# A minibinder for ferrous iron transport protein A

The target was ferrous iron transport protein A from Bacillota.

Target sequence: MPLSHTKKGQTVVLKEISWGKELKRKLNNLGLTDGVKLEIVKHSKLGPWIIEVRGARLALGRGIIDKIEVELA

Starting binder: MKLKEILEILKELAGKSVSFEFIPKKNYLLVVIKIKDEDEPIYYVDPFPIKKEFFEELKEFAKKNSGEKIYKADEFREKFKEFVEKLNQ

Backbone model:
Amino acid sequence: MPLSHTKKGQTVVLKEISWGKELKRKLNNLGLTDGVKLEIVKHSKLGPWIIEVRGARLALGRGIIDKIEVELA
Amino acid sequence: MKLKEILEILKELAGKSVSFEFIPKKNYLLVVIKIKDEDEPIYYVDPFPIKKEFFEELKEFAKKNSGEKIYKADEFREKFKEFVEKLNQ
């Protein structure tokens, strides 16, 4: 399911990033690699999607989260 | 997603120190904001569609504003507002 369909407190596993190679590479360098576990920390309709990955927090803009495919852990 | 939405993000970050990485591509600008808030920085990441006729201008903007330089978010907001108005975005 798209990351945008997740709820606060869920833990998910990254399956796919459906962006171009350079955006995918940047996200990989920030810790969003295949199979990584993500916790949904916070999201709002107006603000960024805040997740926890590899012990650090990452704020993902609303333009990005529909093309990040995850699975419930 | 319109580039002017960054103005709202920077408004919410008022009083915080930030740095930027702007990565221009022919069809979009990738914006990374490193937010200095706590023991570890928080990174904001978003792509913004941009017309390819602005690519050279975006390269100059990115070169000038990307890197280790630290801004107050509200100060950069005013600079960015002028840039967005220039691009009619």

Nothing was measured in a lab: every structure was predicted, and every outcome was judged from the computed interface.

## The binder's strands and their surroundings

We began with P41W+D46L, in a loop and the third strand of a binder that had no reliable placement, and so no contacts to report. The pair ranked lower. The more hydrophobic variant was also unplaced, leaving the cause unclear.

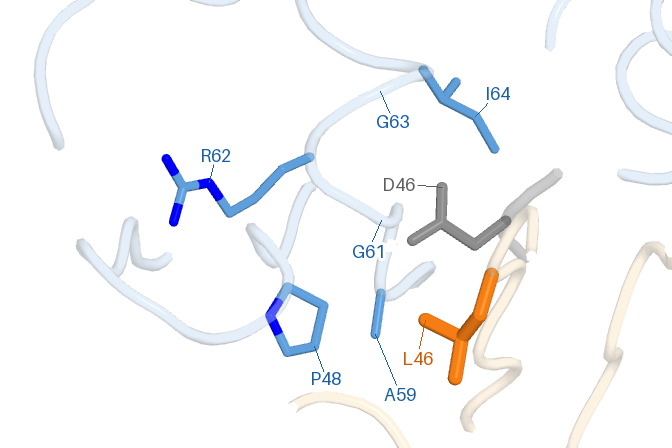
Binder swap D46L, old side chain in gray and new in orange, with target residues including G61 and G63 in blue. These views use one predicted model apiece and draw its polar contacts as dashes; the text goes by what most predictions agree on, which may be fewer bonds.

Round two tried K25Y+V45T, on the first and third strands, again with no known partners. The ranking hardly moved. Adding an aromatic ring on one strand and a hydroxyl on the other left the docking uncertain, and the starting design stayed.

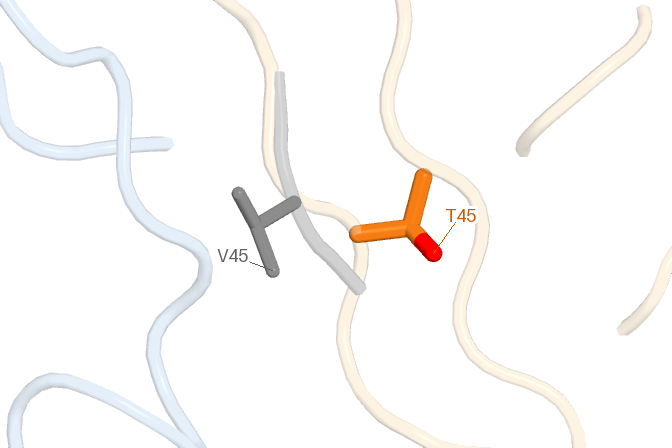
Binder swap V45T, with the old binder laid onto the new pose and no target residue close enough to draw.

Next came K25G+E40P, replacing charged residues of unknown contacts in the first strand and a loop. This was roughly a tie, and was not kept. G25 grazed target E22 and K26, and P40 grazed target G55 and R57, probably too lightly to matter.

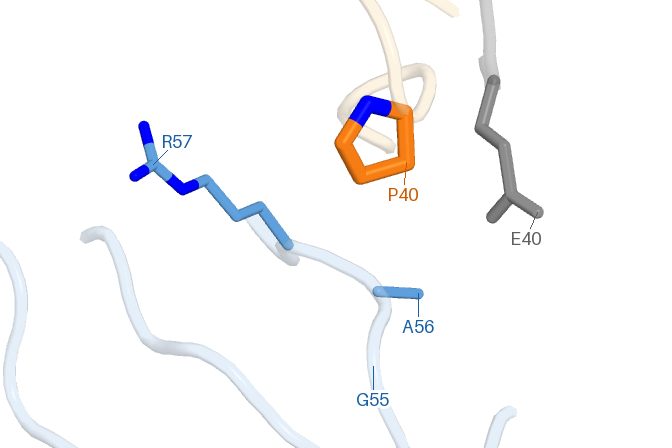
Binder swap E40P beside target G55, A56 and R57.

Round four, E5Q+K25I+Y28W+L30Y, covered the first helix and first two strands, where no contacts were established. The calculation disfavored it. With the binder still adrift, no single swap could be blamed.

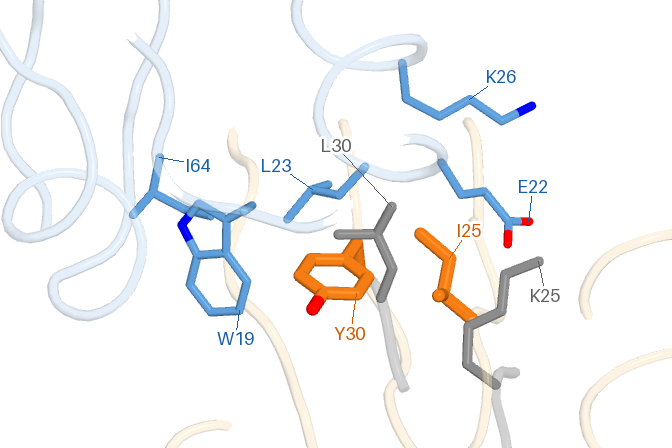
Binder swaps L30Y+K25I with target W19, E22, L23, K26 and I64.

P41L+I42V+Y44H+D46A then rewrote much of the unplaced third strand and the loop before it. It ranked below the start. The strand's side chains had become smaller, but there was no dependable structure to show whether that mattered.

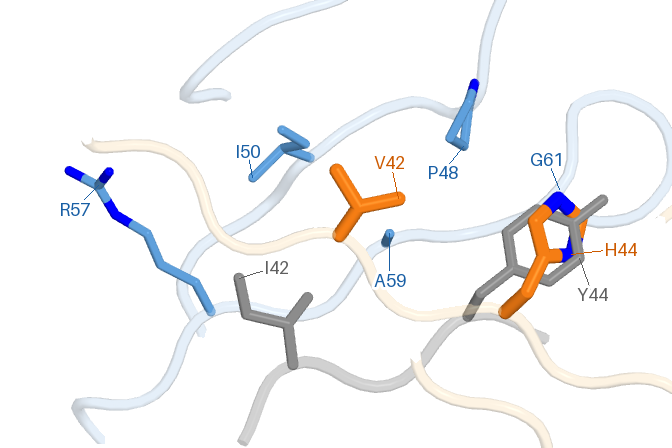
Binder swaps Y44H+I42V near target P48, I50, R57, A59 and G61.

In round six, E5L+L30R took a charge off the first helix and put one on the second strand, at positions without known partners. The variant was disfavored, and its uncertain docking offered no explanation.

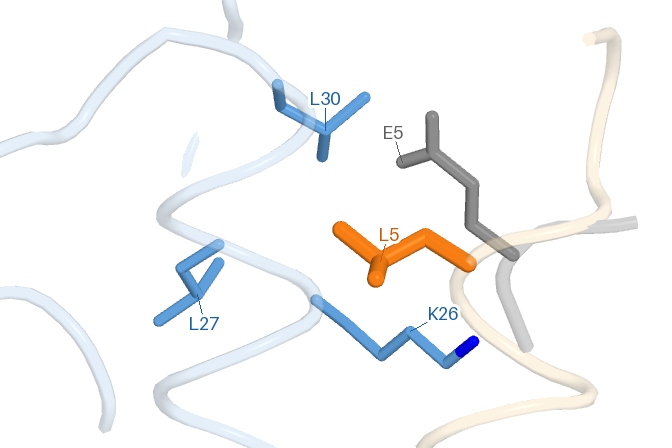
Binder swap E5L, with the old binder laid onto the new pose, near target K26, L27 and L30.

Y44L+V45M changed two neighbors on the third strand, whose contacts were likewise undefined. The result was a lower rank, with no trustworthy contacts to interpret. The start remained the best design so far.

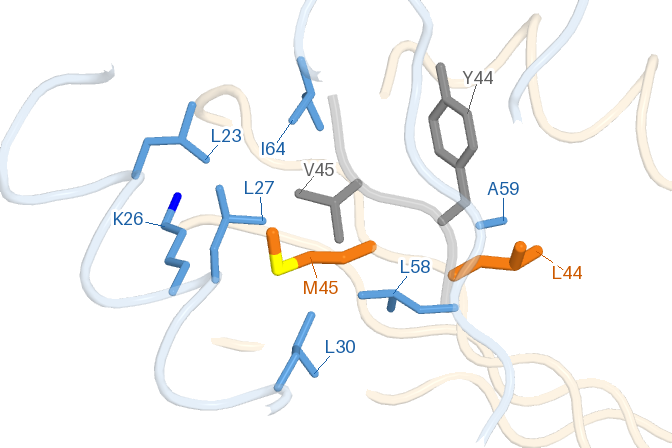
Binder swaps V45M+Y44L among target residues including L27, L58, A59 and I64.

Round eight brought K25R+P47M to the first and third strands, where neither old residue had a known partner. It ranked far higher and became the best design so far. The binder now had a defined position: R25 formed a salt bridge with target E22, and M47 lay against target W19 and K67. Methionine plausibly suited the tryptophan ring, and removing proline may have relaxed the strand, but neither swap was tested alone.

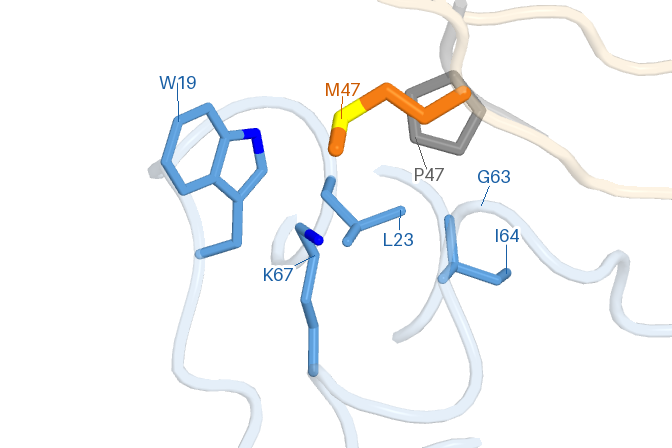
Binder swap P47M with target W19, L23, G63, I64 and K67.

## The target's strand edge and neighboring helix

Round nine was D46Y+M47H. Binder D46 had rested on target G61 and hydrogen-bonded to the backbone of target G63, while M47 met target W19 and K67. The calculation strongly disfavored the pair, and the defined placement vanished. A bulky tyrosine may have crowded the target's loop, or histidine may have been too polar for its site.

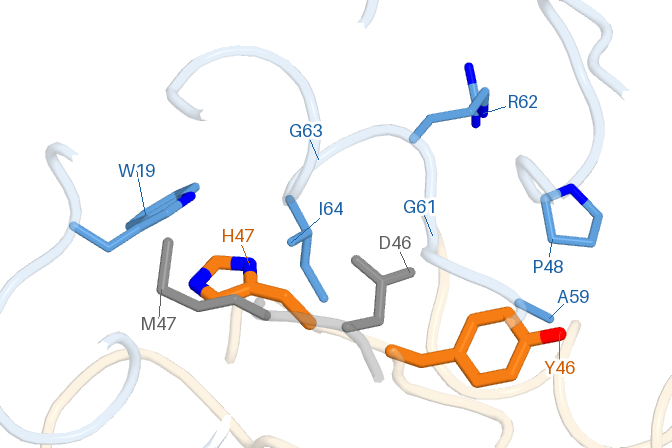
Binder swaps D46Y+M47H near target residues including W19, G61 and G63.

M47L+K63E changed that same methionine, together with a second-helix lysine that had no lasting target contact. This ranked lower. L47 kept target W19 but met G63 and I64 in place of K67. Binder L30 took over from V32 against target K26, and binder M1 lost target G63. Perhaps the shorter, branched leucine shifted the fit, though the distant charge reversal could also have contributed.

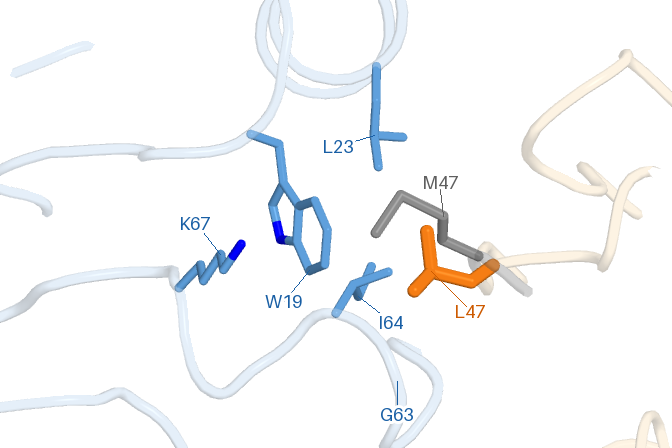
Binder swap M47L with target W19, L23, G63, I64 and K67.

In round eleven, R25G+D46L replaced the partners of target E22 and of the target's G61–G63 loop. The design fell in the ranking. G25 made no lasting contact, and L46 only brushed target G61 and I64. Binder I9 gained target P48, and binder E21 and I23 settled against target K26, but binder M1 and E5 left the loop. The new packing apparently could not replace the lost salt bridges and hydrogen bond.

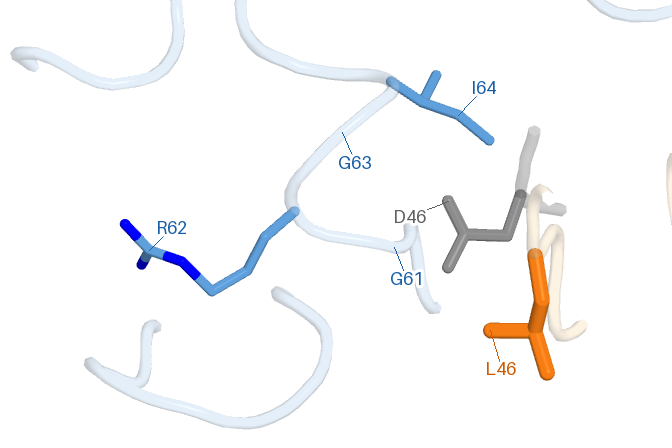
Binder swap D46L beside target G61, R62, G63 and I64.

Then came Y43W+V45Q. Binder Y43 had leaned on target L30 and L58, and V45 sat among target L27, L60 and I64. Their backbones paired with target A59 and G61, joining the two proteins strand to strand. The variant ranked far lower and could no longer be placed reliably. Burying a polar glutamine was probably costly, and tryptophan may have been too large.

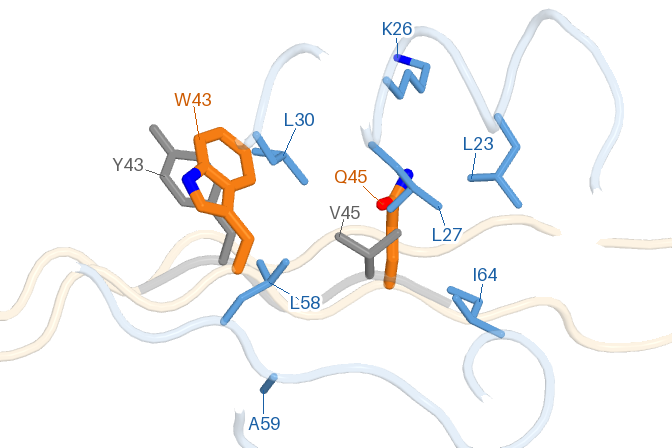
Binder swaps V45Q+Y43W among target residues including L27, L30, L58 and I64.

Round thirteen combined E21A+I23G+L30K+E40Q. Binder E21 had formed a salt bridge with target K26, I23 skimmed target E22 and K26, binder L30 touched target E22 and L23, and E40 had no stable partner. The set was heavily disfavored. A21 and G23 lost touch, K30 kept only target L23, and Q40 grazed target G55 and A56. Binder M47 traded target K67 for I64. Likely costs included the missing salt bridge and a glycine loosening the first strand.

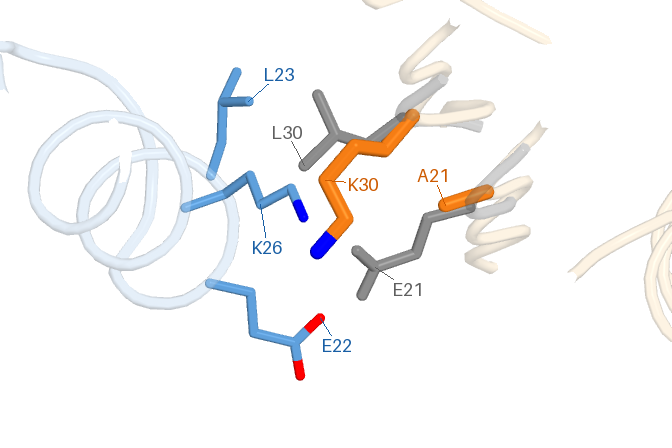
Binder swaps L30K+E21A with target E22, L23 and K26.

Y43F+M47K altered the tyrosine on target L30 and L58 and the methionine on target W19 and K67. It ranked below the best design so far. F43 retained its contacts and added a backbone hydrogen bond to target R57, while K47 held only target W19. Binder M1 and R25 also lost packing. Repulsion between the new lysine and target K67 was one plausible cause, although the missing tyrosine hydroxyl could not be excluded.

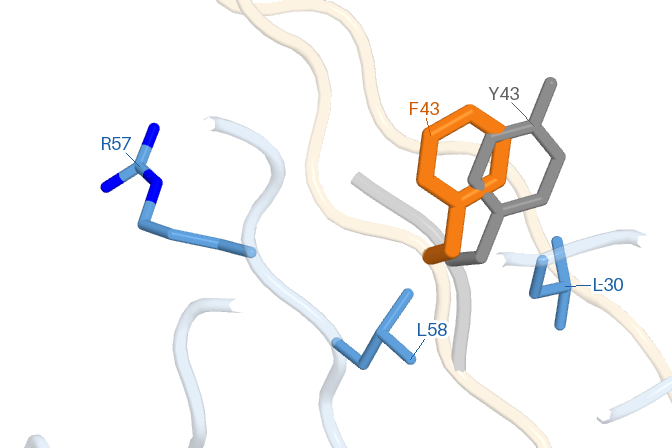
Binder swap Y43F beside target L30, R57 and L58.

With E21D+Y43I, round fifteen shortened the acid paired with target K26 and replaced the ring lying on target L30 and L58. The calculation favored the existing design. D21 made no salt bridge, and I43 lost target L58 while keeping L30 and the backbone bond to A59. Both new side chains may simply have lacked reach.

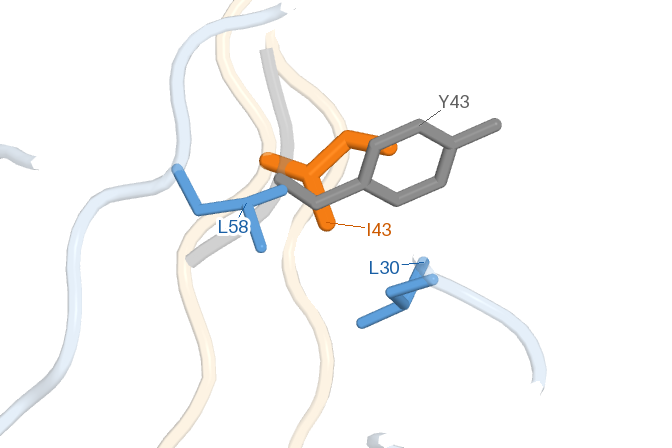
Binder swap Y43I with target L30 and L58.

## The binder's helices and the rim

Round sixteen tried E5D+V84I. Binder E5, in the first helix, had a salt bridge with target R62, while V84, in the third helix, had no regular target contact. The pair ranked higher and was carried forward. Neither new residue held onto the target, so the contacts did not explain the gain. Isoleucine might have improved the binder's internal packing.

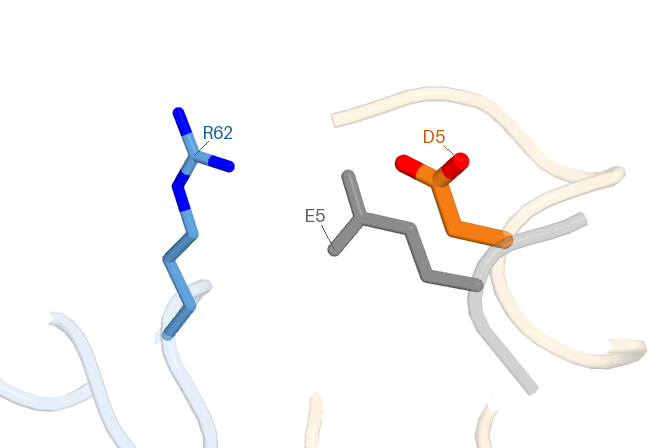
Binder swap E5D near target R62.

On that background came R25K+K36L+E40P+N88E. Binder R25 had been salt-bridged to target E22, and E40 just reached target A56; K36 in a loop and N88 in the third helix had no persistent partners. The calculation favored this set, making it the best design so far. K25 still lay against target E22, without the salt bridge, and the others made no lasting contact. Proline may have stiffened its loop, but the interface itself showed no clear reason.

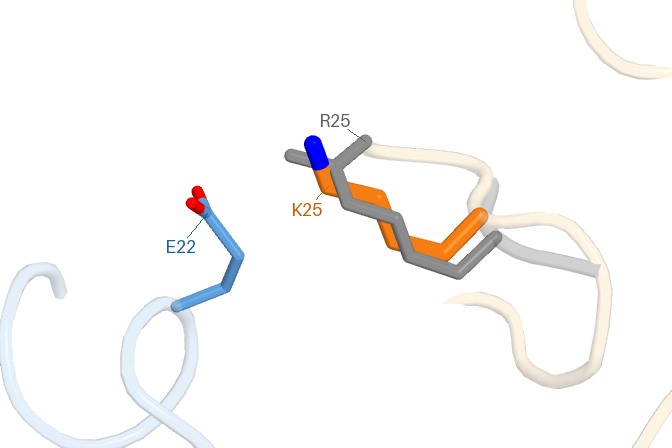
Binder swap R25K beside target E22.

D5E+L36G+F55R+E57K changed helix and loop residues that had no stable hold on the target. It ranked lower. Their replacements had none either, so restoring E5 did not restore its salt bridge. Binder M1 lost target R62 and G63, and V45 lost target L60, suggesting an indirect effect through the binder's fold.

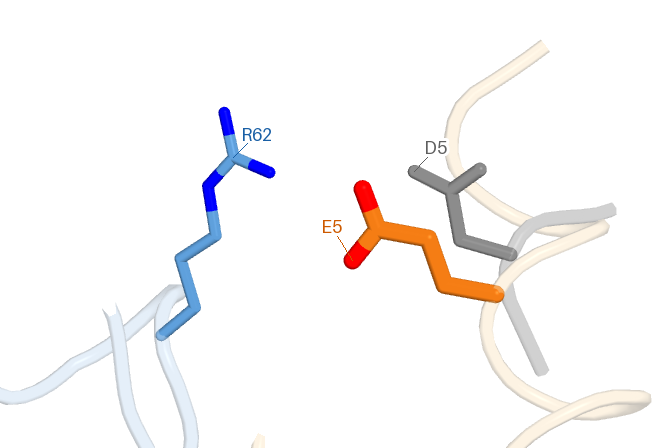
Binder swap D5E near target R62.

## The patch around target L23 and L27

Round nineteen paired L30E+V45I. Binder L30 had touched target E22 and L23, and V45 had nestled among target L27, L60 and I64. The ranking dropped sharply. E30 kept only target L23, possibly repelled by target E22. I45 added target L58 and binder M47 gained target I64, but binder M1 lost target G63 and K25 lost target E22. The new charge, the extra bulk or both may have displaced the binder.

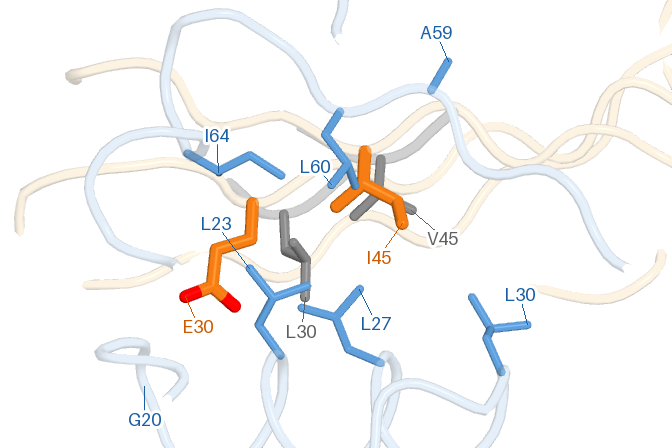
Binder swaps V45I+L30E among target residues including L23, L27, L60 and I64.

## The whole interface

The overall best was the design from round seventeen. It carried E5D+K36L+E40P+P47M+V84I+N88E, with position 25 back at lysine, and ranked far above the start with a confidently predicted interface.

Final binder: MKLKDILEILKELAGKSVSFEFIPKKNYLLVVIKILDEDPPIYYVDMFPIKKEFFEELKEFAKKNSGEKIYKADEFREKFKEFIEKLEQ

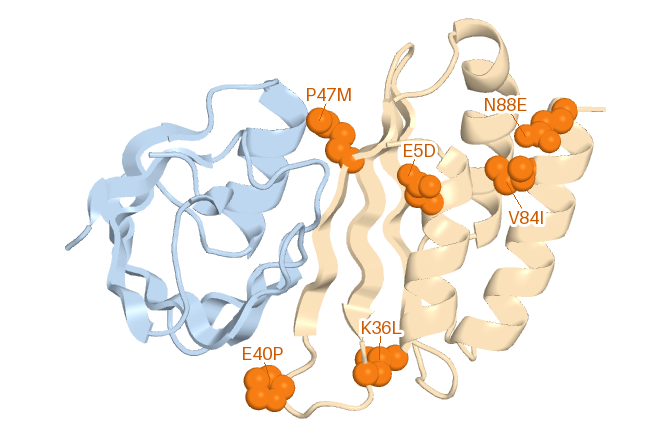
The final complex, with the target in pale blue, the binder in pale orange and side chains that differ from the start as orange spheres.

So what did this target want? The predictions favored a binder strand pairing its backbone with target A59 and G61. Along it, they favored tyrosine at 43 against target L30, a compact valine at 45 among target L27, L60 and I64, aspartate at 46 to hydrogen-bond with target G63, and a flexible, nonpolar methionine at 47 against target W19 and K67. On the strand's other face, I42 met target R57 and Y44 covered target P48, A59 and G61.

Facing the target's helix, the favored binder had leucine at 30 against target E22 and L23, glutamate at 21 reaching target K26, and lysine or arginine at 25 beside target E22. Binder Y28, V32 and M1 added packing on target W19, K26 and R62–G63, respectively.

The predictions disfavored designs with a charge at binder position 30, a shorter residue at 21, a larger one at 45, or any tested replacement for Y43, D46 or M47. Because swaps always came in groups, each of these preferences remained an inference about modelled binding.